Interviewer: How does a binder grip a site where greasy patches lie among charged side chains and exposed strand backbone? That is the problem posed by [Ribosomal protein bS18]-alanine N-acetyltransferase from unclassified Elusimicrobiota.

The target, possibly one domain of the enzyme, is: MESNFKIREICLEDIDYILKIEQESHPDPWSRKMFENELKLDYSNFFIGNIKSEIVSYIIFWHVIDEAYLTNITVSKDYRKLGIGEKMLNFAIGISKSLEIKKMLLEVRENNLPAILFYKKHGFKETYIRKKYYSNSENAIVMERSL

The starting 94-residue minibinder is: MSKKEIEKIIKEAIEFVDALEEAEDNKEGKEPTEEELEKFEEEFEEIIKGFKKLLKNSEDNKEYEKRVRKLIREAVWLLRRLLYGGRFTRFRVQ

This is the structural model for those sequences.
């Protein structure tokens, strides 16, 4: 497993596979158009993780000035609890450091305790709340980590 | 770089944030059109370029840097909300 897990930049042909994982992982999945749009954005960084050519994870963050904004981190349900999410996050942090990015930020649903605990484990701290940020009027907790 | 140029860059960023807020606070319309979203995305890229130039050329002005960072962060939050309709910062790793 270890030597077979690789991370690379997305290409257009990967989107069908990513869509399947997205639809199986989230109750309100992104559309194909949303993923295709990320490929057009100069500030978007979109990577996939694979095992023996099977796409099993992806991570998206925006590089804006000297900050990184995490947008999406998802692991296929069949490959969860194997440390892949940590590997994807650490990869994004490493790329961000090599680009001299000073801080990584994200927002997370205030009630998404698993995500909050995952980010705290990896050095993120809560900073402030953005009220009614999500479509269901749920608040977002903004979290950040110095790089 | 002149203070006039710096203030123009900041003014353009403020106007961009205001436009994003207006698009989000849509009283009569539906979600922005695909064309409108593309224009916002293109404008954001120009805003980023302007702020990069400002930061490189205002080396000793922490107050401008602080203002720039606040404006950029607000633009990111608003633009994500417009683009993804509340489907952002997806997390499913466990």

Designer: Its second and third helices lie against the target, followed by a loop and a short strand. All structures and binding changes here are computed, not measured. I refer to binder residues by position, so names like W62 belong to the target. Each step is compared with the reference, the best design so far.

Interviewer: Take E to D at position 41, F to M at 44 and K to I at 52, in helix 2, with R to L at 90 in the strand. Do they sacrifice predicted binding strength?

Designer: Yes, predicted strength falls. Leucine gives up arginine's salt bridge to E22 and backbone bonds to T71 and I73, touching only N112. Methionine loses W62 and V64, aspartate the hydrogen bond to N37, and isoleucine I65. Any of these could contribute.

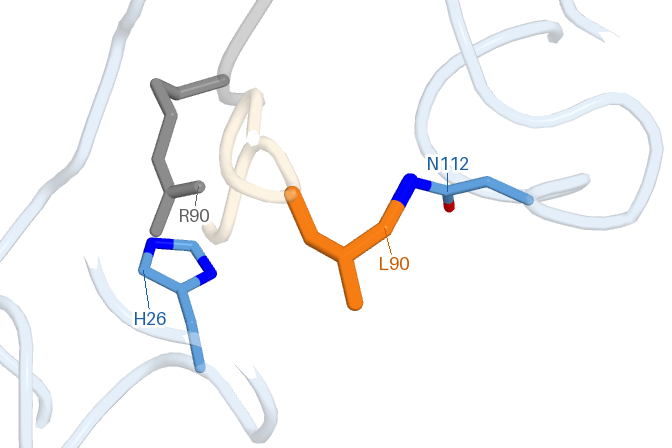
R to L at position 90 near target H26 and N112, with the old binder overlaid on the new pose (old side chain gray, new orange, target blue). Dashes in these pictures mark polar contacts in a single prediction; a bond that most other predictions lack is treated as absent in the text.

Interviewer: True or false: W to F at position 77, R to E at 81 and Y to H at 84, in helix 3, plus T to G at loop position 89, would outperform the reference?

Designer: True, predicted binding improves, and this becomes the reference. Glutamate forms a salt bridge with K132, where arginine bonded to backbone. Phenylalanine keeps Y69, E107, R130 and V142, and histidine keeps the hydrogen bond to E38, while glycine sheds threonine's bonds. The new charge pair may help, but no substitution is isolated.

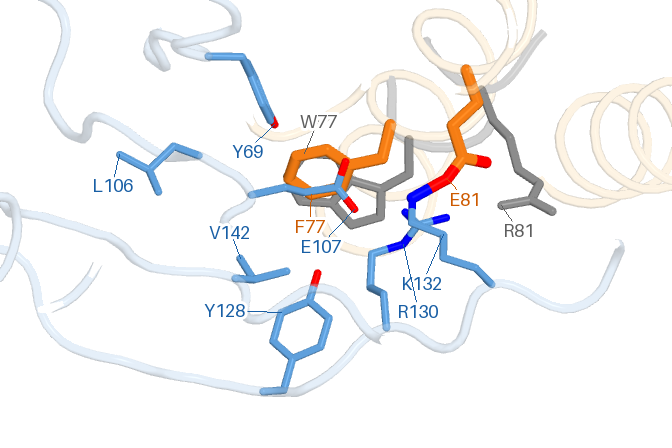
W to F at position 77 and R to E at 81, with target Y69, E107, R130 and K132.

Interviewer: Are E to R at position 45 in helix 2, E to K at 74 in helix 3, R to D at loop position 87 and F to Y at strand position 91 predicted to strengthen or weaken binding?

Designer: To weaken it. Positions 45 and 87 gain salt bridges to D42 and R109, but lysine forfeits the one to R130, and aspartate puts negative charge beside D28. Tyrosine packs much like phenylalanine, so I suspect the charge reversals.

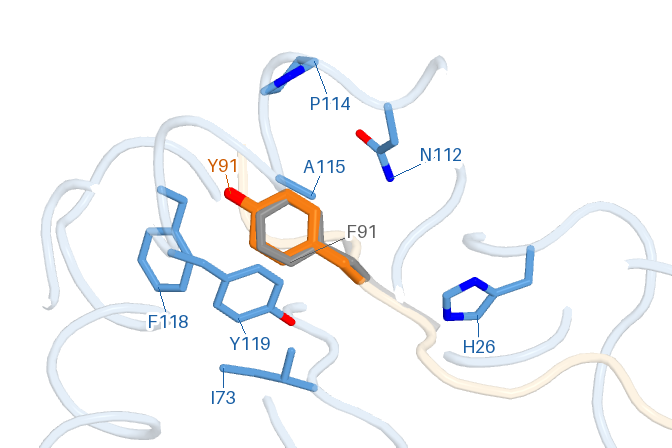
F to Y at position 91, with target I73, P114, F118 and Y119.

Interviewer: Do F to E at position 51 and L to F at 55, in helix 2, with F to L at loop position 88, outperform the reference?

Designer: No, predicted binding is far weaker. Position 55 gains packing on I65, but 51 and neighboring 48 largely lose it. Leucine at 88 shifts from R109, K132 and A140 to E107 and Y133. A charge beside hydrophobic I65 is plausibly costly.

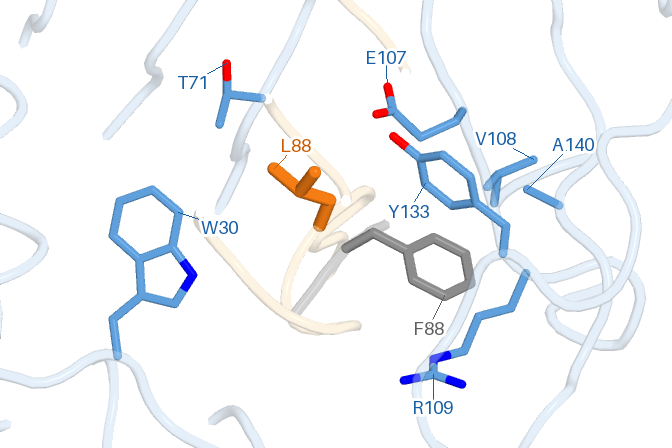
F to L at position 88, with target E107, R109, Y133 and A140.

Interviewer: Do I to V at position 72 and R to N at 80, in helix 3, with F to L at 88 and F to Y at 91, sacrifice strength?

Designer: No, predicted strength is preserved, though the reference stays. Position 72 still only grazes V64. Asparagine loses arginine's bonds to the Y69 and L70 backbone but keeps W62. Leucine retains R109 and A140, and tyrosine its aromatic neighbors. Those two look tolerable, which points to helix 2 in the previous step.

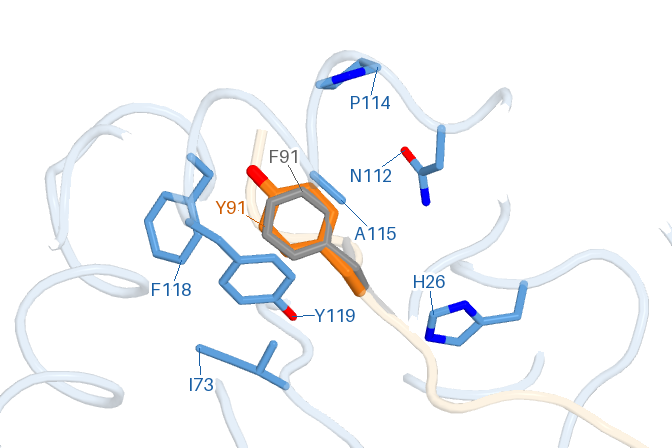
F to Y at position 91, with target I73, A115, F118 and Y119.

Interviewer: True or false: E to R at position 81, R to N at 87, R to G at 90 and F to Y at 91 would outperform the reference?

Designer: False, it is predicted to underperform. The K132 salt bridge goes, and asparagine loses M34. Glycine bonds to the T71 backbone instead of I73, and tyrosine now only brushes its pocket. The flexible glycine may let the strand slip.

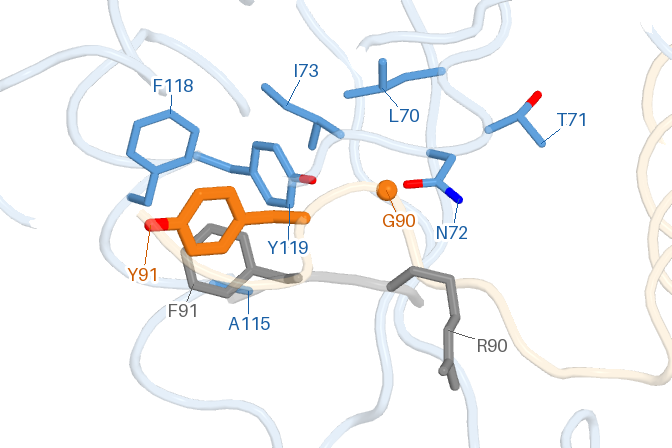
R to G at position 90 and F to Y at 91 near target T71, I73 and Y119, with the old binder overlaid on the new pose.

Interviewer: Strengthen or weaken: L to I at position 79 in helix 3, R to H at 90, and V to Y at 93 in the tail?

Designer: Weaken, the predictions say. Isoleucine keeps W62, and histidine keeps the I73 backbone bond but loses E22. Tyrosine leaves I73 and G85 for A115, while position 91 loses A115 and F118. The larger ring may be crowding out its neighbor.

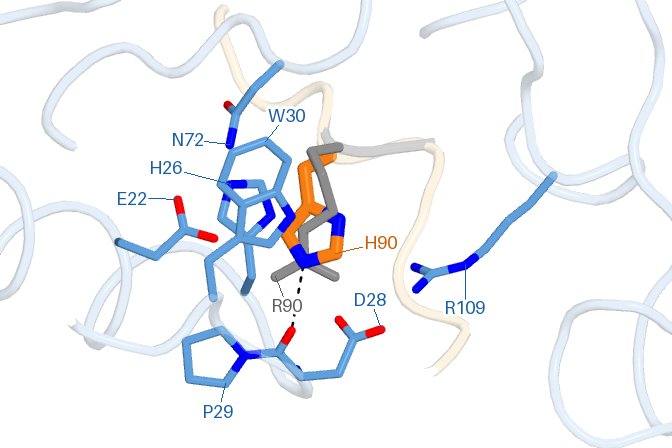
R to H at position 90, with target E22, H26, D28 and W30.

Interviewer: Does K to Y at position 27 in helix 1, with R to H at 73 in helix 3, E to D at 81 and R to A at 90, outperform the reference?

Designer: No, they are predicted to perform alike, so nothing carries forward. Tyrosine newly reaches Y134, histidine turns the E67 salt bridge into a hydrogen bond, and aspartate keeps K132. Alanine loses E22 yet retains N72 and the I73 backbone bond, suggesting that arginine is dispensable there.

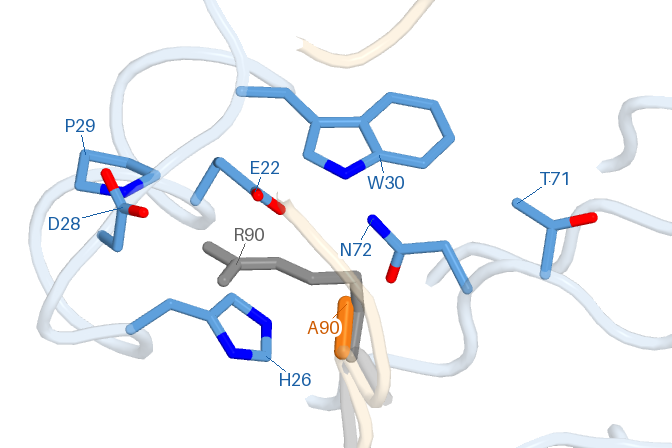
R to A at position 90, with target E22, H26, W30 and N72.

Interviewer: Do E to D at position 41, F to N at 91 and R to K at strand position 92 sacrifice strength?

Designer: Yes, in the predictions. Aspartate again loses N37, while lysine preserves the backbone pairing with I73 and V75. Asparagine hydrogen bonds to Y119 but leaves I73 and F118, probably too small and polar for that pocket.

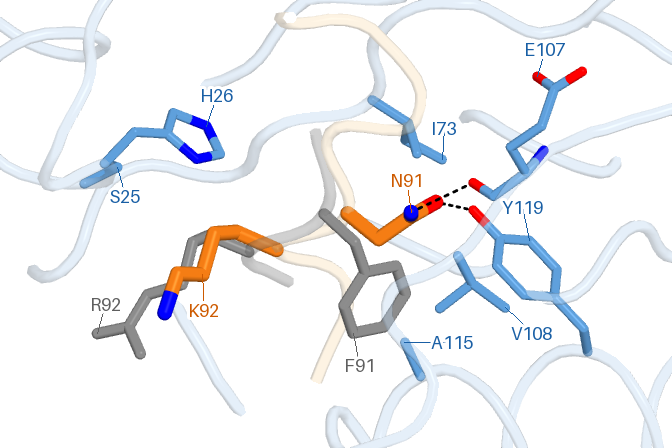
F to N at position 91 and R to K at 92, with target S25, I73, A115 and Y119.

Interviewer: True or false: L to V at position 55, E to M at 74 and R to E at 80 would outperform the reference?

Designer: False, the two are predicted to tie, and the reference stands. Valine drops a marginal touch on I65, methionine loses the R130 salt bridge, and glutamate keeps W62 and T71 despite nearing acidic E107. Position 80 seems permissive, though a new bridge from position 24 to K132 may compensate.

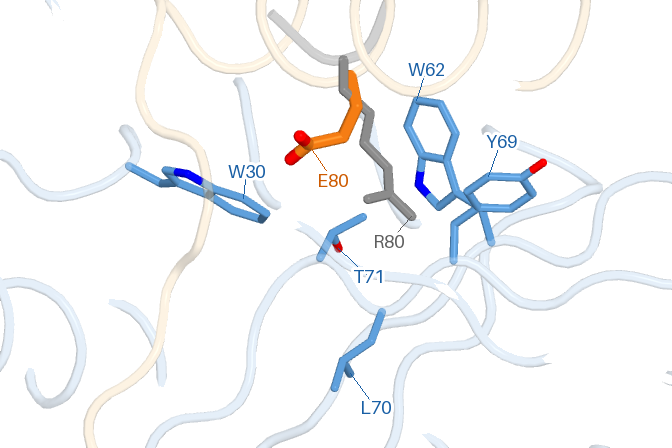
R to E at position 80, with target W62, Y69, L70 and T71.

Interviewer: Are F to H at position 77, F to G at 88, F to I at 91 and R to T at 92 predicted to strengthen or weaken binding?

Designer: To weaken it. Histidine loses Y69, E107 and V142, glycine abandons R109, K132 and A140, and threonine loses S25 and H26. Isoleucine keeps phenylalanine's partners, so lost packing at the other three is the likelier cause.

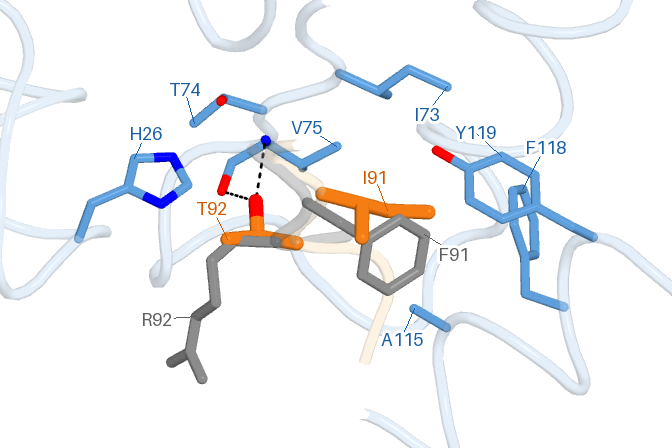
F to I at position 91 and R to T at 92, with target H26, I73, V75 and F118.

Interviewer: Do E to A at position 34 in helix 2, L to R at 79, R to I at 90 and F to M at 91 outperform the reference?

Designer: No, they fall far below it in predicted binding. Alanine loses the K33 salt bridge, and arginine brings charge against W62. Isoleucine keeps only H26, with no backbone pairing, and methionine leaves A115 and Y119. The strand appears displaced, though the blame may be shared.

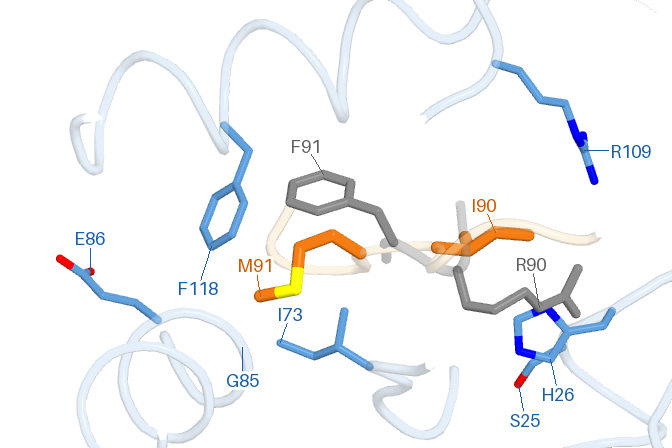
R to I at position 90 and F to M at 91 near target H26, I73 and F118, with the old binder overlaid on the new pose.

Interviewer: Does R to G at position 73, with G to L at 85 and G to Y at 89 in the loop, sacrifice strength?

Designer: Yes, predicted strength drops. Leucine gains packing on M34, and tyrosine on E107 and V108. But glycine loses the E67 salt bridge and L105, and may loosen helix 3, which could outweigh both gains.

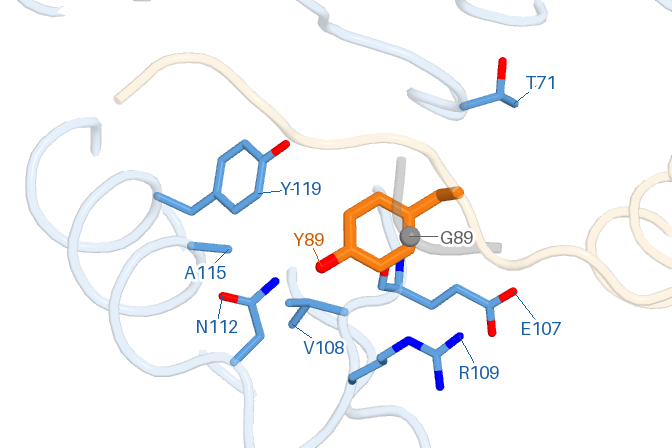
G to Y at position 89, with target E107, V108 and R109.

Interviewer: True or false: V to T at position 76 in helix 3, R to N at 87 and R to P at 90 would outperform the reference?

Designer: False, weaker binding is predicted. Threonine loses V64 and asparagine M34. Proline has no backbone NH to donate, and both it and position 92 lose their pairing with I73, a likely cause.

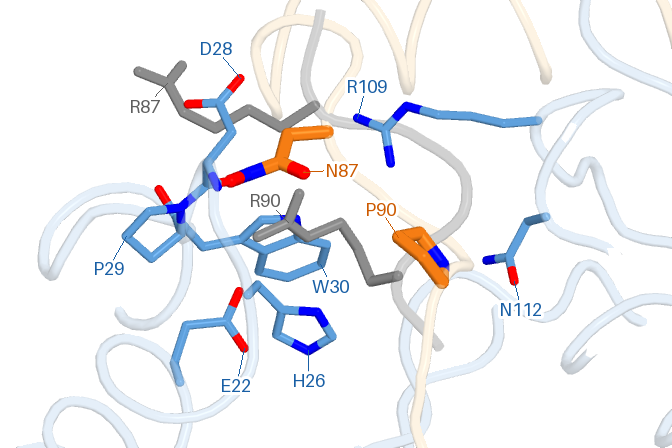
R to N at position 87 and R to P at 90, with target H26, D28 and W30.

Interviewer: Strengthen or weaken: I to R at position 72, R to Q at 80 and R to A at 90?

Designer: Predicted to strengthen, making this the reference. Where isoleucine grazed V64, arginine packs on it and forms salt bridges with D66 and E67. Glutamine keeps W62 and a bond to the Y69 backbone, while alanine keeps the I73 pairing. Changes at 80 and alanine at 90 have appeared in ties, so I infer that 72 contributes most.

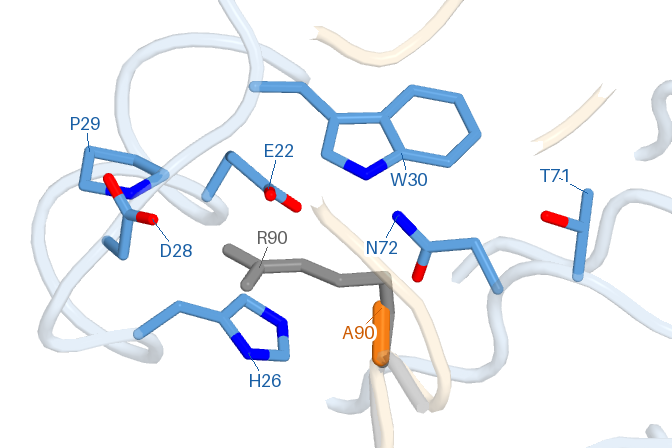
R to A at position 90, with target E22, W30, T71 and N72.

Interviewer: Do E to A at position 24 in helix 1, V to T at 76 and F to I at 88 outperform that reference?

Designer: No, predicted binding is about equal, so they are not kept. Alanine trades Y134 and S135 for Y133, threonine loses V64, and isoleucine keeps R109 and K132 but not A140. These contacts seem individually minor.

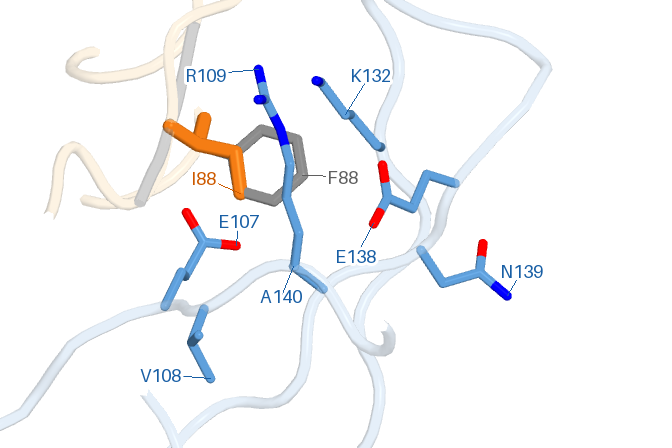
F to I at position 88, with target R109, K132 and A140.

Interviewer: Which design is best overall?

Designer: The current reference, carrying arginine 72, phenylalanine 77, glutamine 80, glutamate 81, histidine 84, glycine 89 and alanine 90. It is predicted to bind far better than the start, with a confidently modelled interface.

Its sequence is: MSKKEIEKIIKEAIEFVDALEEAEDNKEGKEPTEEELEKFEEEFEEIIKGFKKLLKNSEDNKEYEKRVRKLRREAVFLLQELLHGGRFGAFRVQ

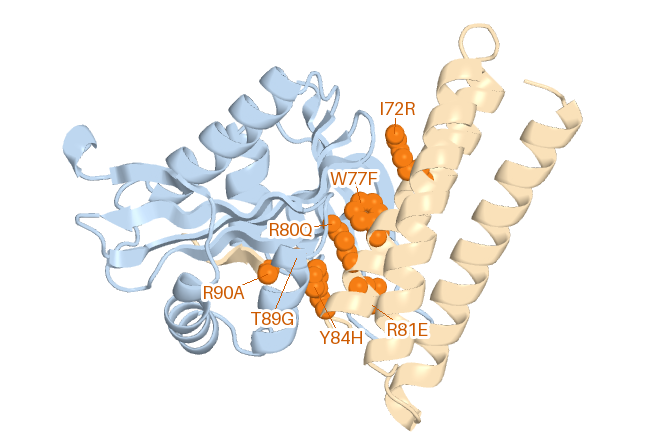
The final complex, target pale blue and binder pale orange, with side chains that differ from the start as orange spheres.

Interviewer: What does this target want from a binder?

Designer: The predictions favor arginines at 69, 72 and 73 facing acidic D66 and E67, and an acid at 81 facing K132. They favor hydrophobic side chains at 44, 48 and 79 against V64, I65 and W62, phenylalanine at 77, and some nonpolar bulk at 88. Positions 90 and 92 should pair with the target's backbone, with alanine sufficient at 90, an aromatic at 91 against F118 and Y119, and valine at 93. Position 80 accepts varied polar residues.

Although substitutions always come in groups, the predictions argue against charge at 51 or 79, glycine at 73 or 88, a small polar residue at 91, and anything at 90 that disturbs the strand pairing.